# Nanobody design against a DUF3562 domain-containing protein

Target, a DUF3562 domain-containing protein from Intrasporangiaceae: MPADPADHPRPDVDAGPEPGPVEQERQALTHVYARLAERFPSVDPTVIEAAVRLEHVHLDGPIRDYVPVLVEHAARDRIAAFASRGPEADEPV

Starting nanobody, numbered sequentially along the chain: QVQLQESGGGLVQAGSSLRLACAATGSVSDIARMGWYRQAPGKQRGMVAIIYTFGLTEYADSVKGRFTISRDNAKNTVYLQMNSLKPEDTATYYCHAVELVISGRRISFRSYWGQGTQVTVSS

Computed backbone of the complex, before any changes:
């Protein structure tokens, strides 16, 4: 990385600590969920969450940079297939 | 298995506030959503508020702006802050949780209910 020569001043001195890699991945998945909920507005949000968590749990390799992109694509395909067939899982009350 | 325990109900006058709590124990790592439902005598049980793991919330129209659902993940506890209470809010309030069960590539949901806590709002 090029040097970070501008040690001061920063305009936002109240910025909180940066999240760690696990928290960064979790936050990125929150945006995935939001985009999928917008894409499928008539699908129960619990189904969208289930699709995201199912695809996420199966990505267990050490390279994490593409996890949110891979989860989004796979979950989108799963939700689209679910919406065209109708629900098989029990619905929440 | 998930067990739910509610607390915080009571008798209050209109315009008052109450805070309900629901503590979840057991297999709490797979809870996909928690929420509050209520049932007055002679009425069907109805949704009051839902909170999802990713922070999305939903409210019944009759409580929007007055009630707030929140979650403390460290305590596995969901709260319902009820402000500006009205006699029409009188009901038994039930905590509800939905567990997401993933087995291989199959998804299923299990539903759990608390025993209910009474909220009575007098005029």
């Amino acid at each position: 990385m090029p040097a970070d020569p501008a040690d001061h001043p920063r305009p936002d001195v109240d910025a909180g600590p940066e999240p760690g890699p696990v928290e960064q991945e979790r936050q990125a998945l929150t945006h995935v969920y939001a985009r999928l909920a917008e894409r499928f507005p008539s699908v129960d949000p619990t189904v969208i969450e289930a699709a995201v968590r199912l695809e996420h749990v199966h990505l267990d390799g050490p390279i994490r940079d593409y996890v949110p992109v891979l989860v989004e694509h796979a979950a989108r395909d799963r939700i689209a297939a679910f919406a065209s067939r109708g629900p098989e899982a029990d619905e929440p009350v | 298995q998930v067990q739910l325990q509610e607390s915080g109900g009571g008798l209050v006058q209109a315009g008052s506030s109450l805070r309900l709590a629901c503590a979840a124990t057991g297999s709490v790592s797979d809870i996909a959503r928690m929420g509050w439902y209520r049932q007055a005598p002679g009425k069907q049980r109805g949704m009051v508020a839902i909170i999802y793991t990713f922070g999305l919330t939903e409210y019944a129209d009759s409580v929007k702006g007055r009630f707030t659902i929140s979650r403390d993940n460290a305590k596995n506890t969901v709260y319902l802050q009820m402000n500006s209470l009205k006699p029409e809010d009188t009901a038994t309030y039930y905590c509800h949780a939905v567990e997401l069960v993933i087995s291989g590539r199959r998804i299923s949901f299990r539903s759990y209910w608390g025993q209910g806590t009474q909220v009575t709002v007098s005029s």

All structures and binding changes here are computational predictions, not measurements.

Trial 1. Swapping L56V in CDR2 and F109L in CDR3 of the binder is computed to be unfavorable. In the starting design, L56 rests against target Y33 and P45, and F109 against target T46 and A50. The variant cannot be placed reliably on the target. Both replacements are smaller and may leave gaps, but their effects cannot be separated. The start remains the running best.

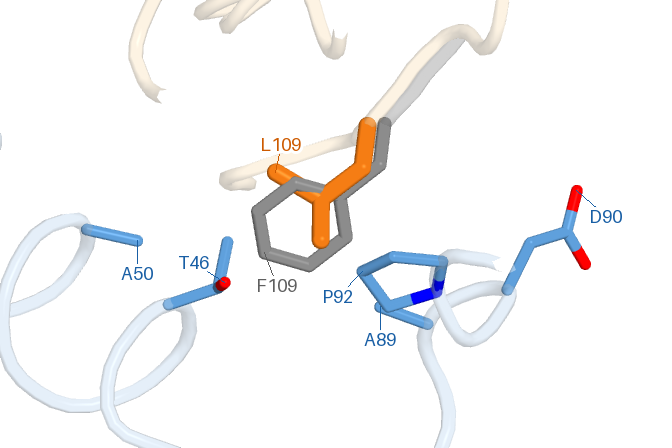
F109L is laid onto the earlier pose near target T46, A50 and P92, with the old side chain gray, the new one orange and target residues blue. Each close-up shows one of several predicted models, with close polar atoms joined by dashes; only those that persist from model to model count as bonds in the text.

Trial 2. With T53V in CDR2 and V98A and I102T in CDR3, the design underperforms in silico. Valine lacks the hydroxyl of binder T53, which hydrogen-bonds to target E49, while threonine is smaller and more polar than I102, which lies against target R53 and L54. V98 only grazes target T46. No dependable pose emerges to show which change matters.

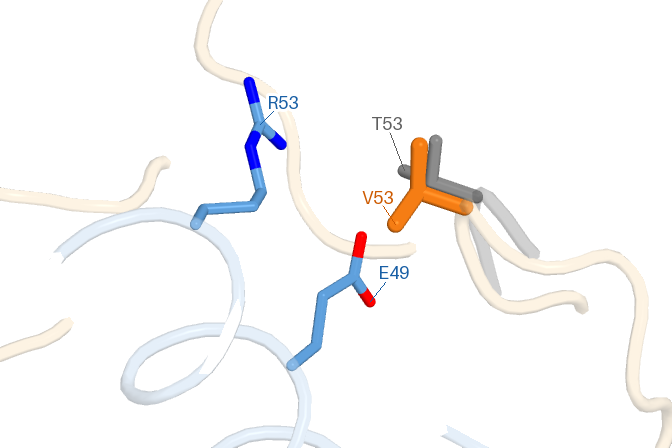
T53V is overlaid on the earlier pose beside target E49 and R53.

Trial 3. F54S in CDR2 with F109R in CDR3 is computed to be unfavorable. The binder's F54 ring sits among target L29, T30, Y33 and E49, and F109 covers target T46 and A50. The variant's placement is uncertain, plausibly because a small polar group and a charged one cannot replace two aromatic surfaces.

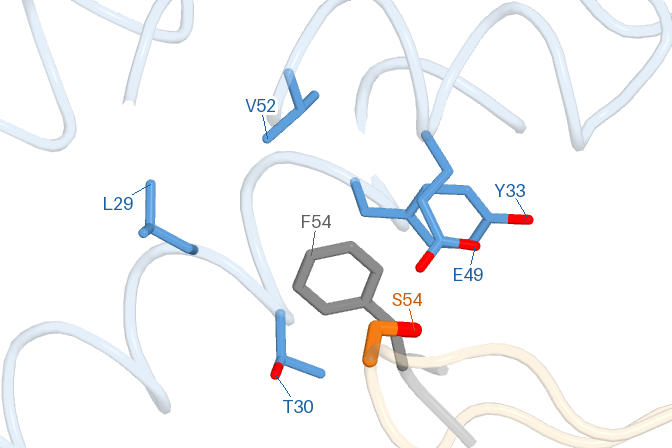
F54S is shown with target L29, T30, Y33, E49 and V52.

Trial 4. T53G in CDR2 with I107V in CDR3 outperforms the start in silico and becomes the running best. Binder G53 still hydrogen-bonds to target E49, now through its backbone. V107 keeps the contact with target L54 but gives up A50, and binder L100 gains packing against target E49. Glycine's flexibility may help CDR2 settle, though neither swap is tested alone.

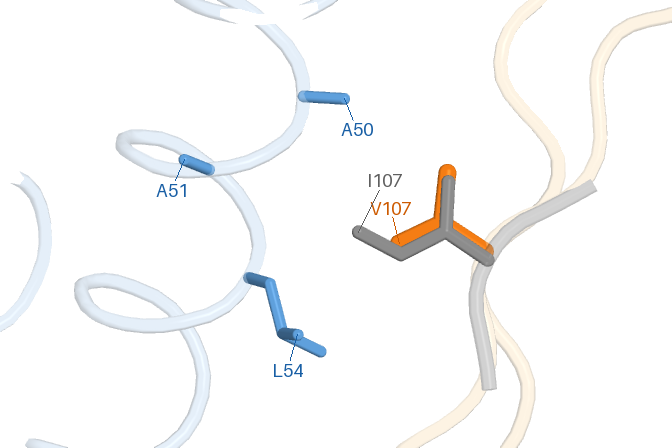
I107V is shown with target A50, A51 and L54.

Trial 5. I31S, F54D and S108K, one in each CDR, are together computed to be strongly unfavorable. Binder I31 and S108 only brush target R53 and E91, respectively, whereas F54 presses against target Y33 and E49. The variant has no reliable pose. Replacing a ring with a negative charge beside a glutamate is a likely cause, but is not isolated.

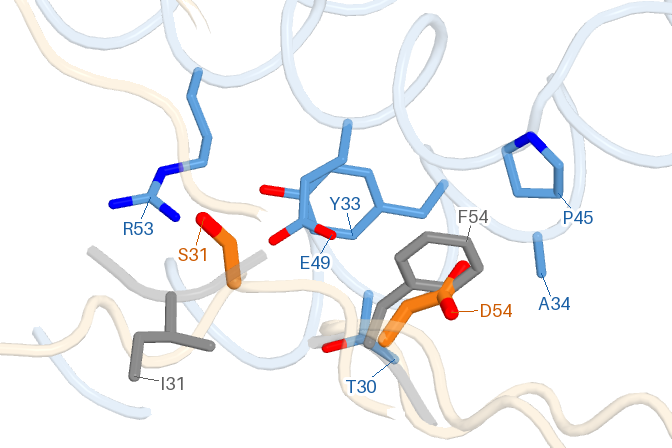
F54D and I31S are laid onto the earlier pose near target T30, Y33, E49 and R53.

Trial 6. E58K in CDR2 is computed to be about neutral and is not kept. Binder E58 has no lasting contact with the target, and the lysine only skims target P45. The position seems too peripheral for its charge to matter much.

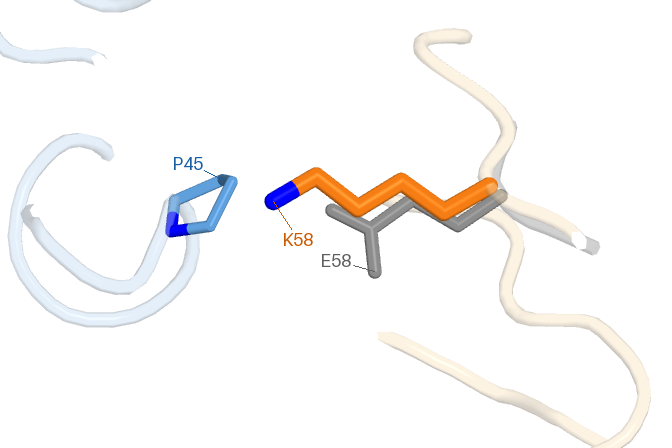
E58K is shown with target P45.

Trial 7. F109E in CDR3 underperforms the running best in silico. The phenylalanine lies against target T46 and A50, while the glutamate hardly reaches T46. This single swap suggests that the small side chains on this helix are better covered by a broad hydrophobic group than by a charge.

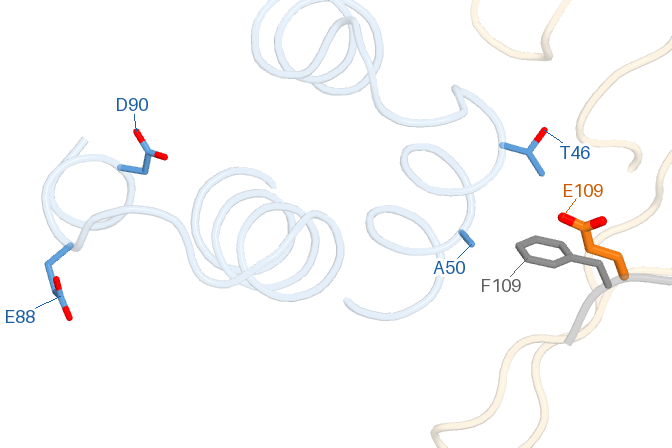
F109E is shown with target T46, A50, E88 and D90.

Trial 8. D30N in CDR1 with R110L in CDR3 performs about level with the running best in silico and is set aside. The salt bridge from binder D30 to target R53 gives way to a glancing contact, and position 110 has no steady partner before or after. The bridge appears dispensable, as charge pairs exposed to water often are.

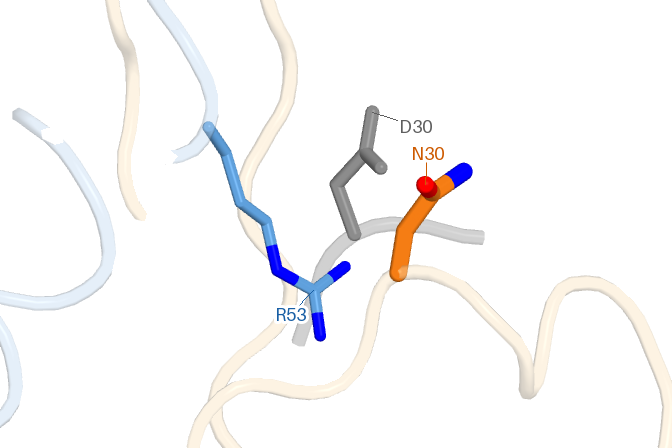
D30N is shown with target R53.

Trial 9. D30N, Y52N and S103R, one in each CDR, are computed to be favorable, and all three enter the running best. Binder Y52 leaned on target P45, whereas N52 hydrogen-bonds to target Y33 and lies against E49. Binder F54 gains contact with target V52 and R53, and binder I31 adds a backbone hydrogen bond to R53, although L100, I102 and V107 in CDR3 each lose some packing. N30 only grazes target R53 and R103 has no steady partner. The smaller residue at 52 may therefore let CDR2 seat more closely, but no variant isolates it.

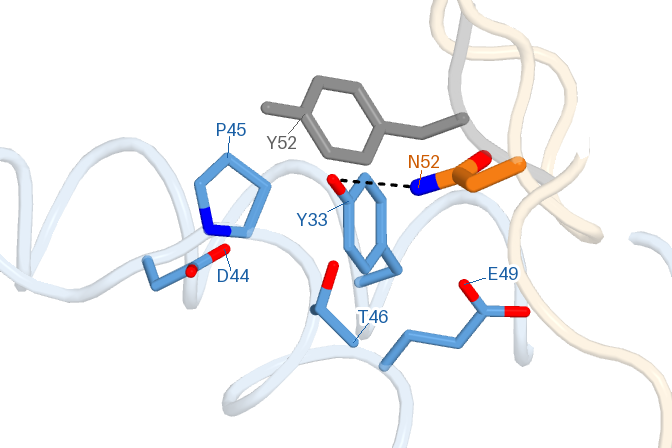
Y52N is shown with target Y33, P45 and E49.

Trial 10. The CDR3 pair L100M and G104D underperforms by a wide margin in silico. Binder L100 fits against target A50 and R53, and the G104 backbone hydrogen-bonds to target H58. The variant finds no trustworthy pose. Methionine may fit less snugly, or aspartate may disturb a loop shape that glycine permits.

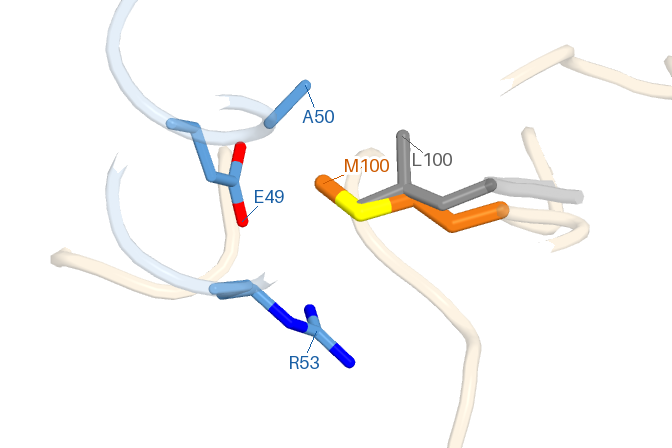
L100M is shown with target E49, A50 and R53.

Trial 11. R33Q in CDR1 with R105W and R106Y in CDR3 is computed to be strongly unfavorable. Binder R33 hydrogen-bonds to target T46, and R106 forms a salt bridge with target E91. R105 pairs with target E55, hydrogen-bonds to H58 and makes a backbone hydrogen bond with R78, despite their like charges. Removing three arginines probably dismantles much of this polar network, and the variant cannot be positioned with confidence.

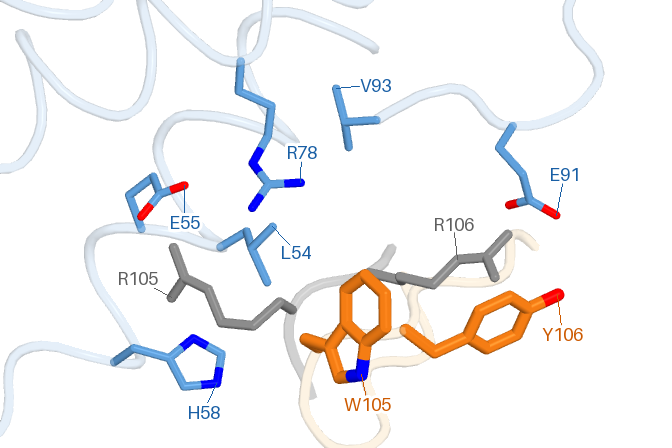
R105W and R106Y are overlaid on the earlier pose near target E55, H58, R78 and E91.

Trial 12. V101I in CDR3 underperforms in silico. Neither side chain makes steady contact with the target, so direct contacts do not explain the result. The effect may be indirect: target R53 gains a hydrogen bond with binder N30 but loses both its bond to the I31 backbone and its packing with F54.

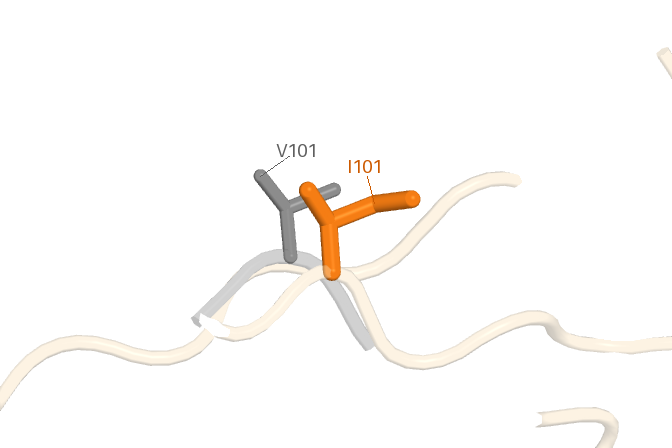
V101I is shown with no target residue near enough to draw.

Trial 13. Combining F54W in CDR2 with R105S in CDR3 is computed to be highly unfavorable. Binder F54 is now surrounded by target L29, T30, Y33, E49, V52 and R53, where tryptophan may be too bulky. Serine is probably too short to replace the links from R105 to target E55 and H58. Either could be responsible, and the variant's pose is unresolved.

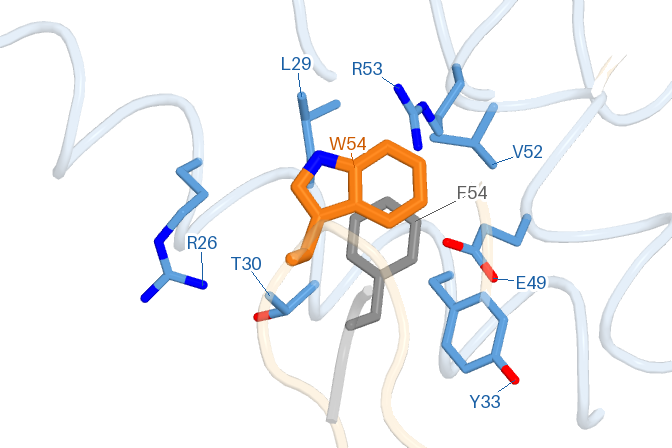
F54W is shown with target L29, T30, Y33, E49, V52 and R53.

Trial 14. N52Y in CDR2 with R106G and F109L in CDR3 greatly underperforms in silico. The restored tyrosine returns to target P45 and gives up the bond to Y33, while the contacts that binder I31 and F54 gained in trial 9 disappear. G106 loses the salt bridge to target E91. L109 keeps only target T46, where F109 also reached V47, A50 and P92. A new salt bridge from binder R33 to target D44 apparently cannot offset these combined losses.

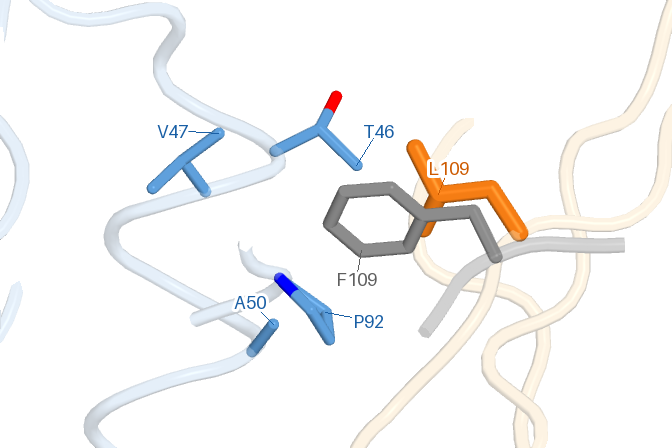
F109L is shown with target T46, V47, A50 and P92.

Trial 15. The CDR3 swaps L100F and R105N are computed to be unfavorable. Binder F100 still meets target A50 and R53, but N105 only brushes target R78, A81 and F82. The pose shifts, breaking bonds to target Y33, H58 and E91. Binder V107 gains target F82, but binder R71 and R106 approach target R53 and R85, respectively. Lost bonds and repulsion between arginines may both contribute.

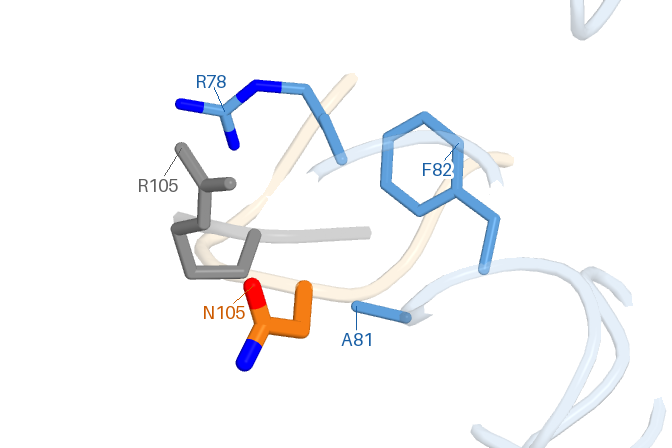
R105N is shown near target R78, A81 and F82, with the old binder laid onto the new pose.

Trial 16. L56A in CDR2 outperforms the running best in silico and is kept. Alanine still touches target Y33, so a methyl group seems sufficient here. Elsewhere, binder R106 loses its salt bridge to target E91, and the contacts do not explain the gain.

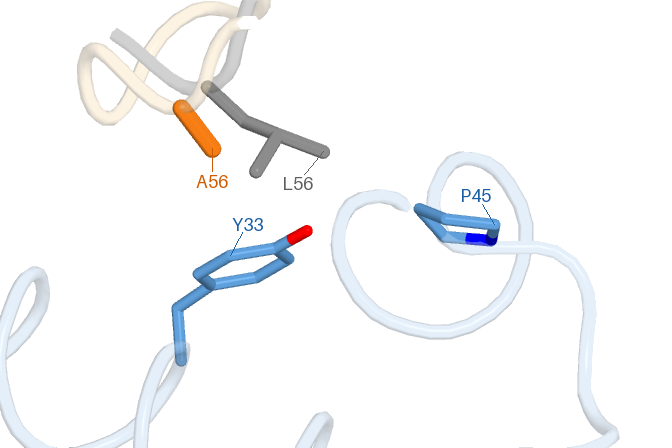
L56A is shown with target Y33 and P45.

The overall best design carries D30N, Y52N, T53G, L56A, S103R and I107V. It far outperforms the start in silico, and its interface is predicted with confidence.

Final sequence: QVQLQESGGGLVQAGSSLRLACAATGSVSNIARMGWYRQAPGKQRGMVAIINGFGATEYADSVKGRFTISRDNAKNTVYLQMNSLKPEDTATYYCHAVELVIRGRRVSFRSYWGQGTQVTVSS

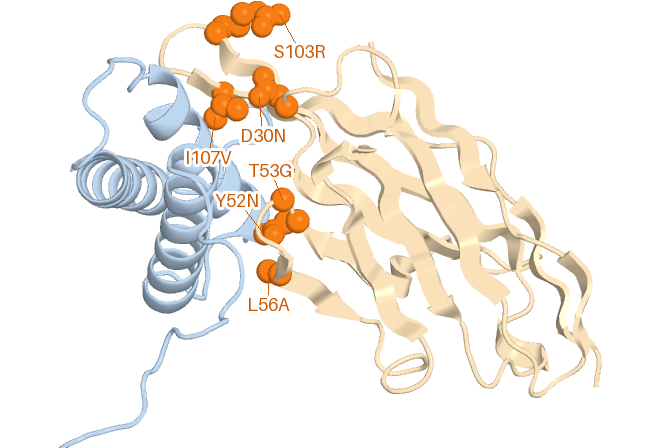
The final complex shows the target in pale blue and the binder in pale orange, with side chains that differ from the start as orange spheres.

The predictions favor hydrophobic cover for the target helix that runs from T46 to H58. Binder F54 sits between that helix and target L29, T30 and Y33, while binder F109 covers target T46, V47 and A50. The aliphatic L100, I102 and V107 of CDR3 extend the cover across target A50, R53, L54 and V93. Around F54, small CDR2 residues are favored: asparagine at 52 to bond with target Y33, glycine at 53 with its backbone bonded to target E49, and alanine at 56. Polar support comes from the binder's S29 and I31 through backbone bonds with target R53, from binder R33 at target T46, and from G104 and R105 around target H58 and R78.

The predictions argue against glutamate at binder position 109 and isoleucine at 101. Every variant replacing F54, L100 or R105 also underperforms, though always alongside other swaps. Salt bridges to target R53 and E91 appear less important than keeping both phenylalanines well seated.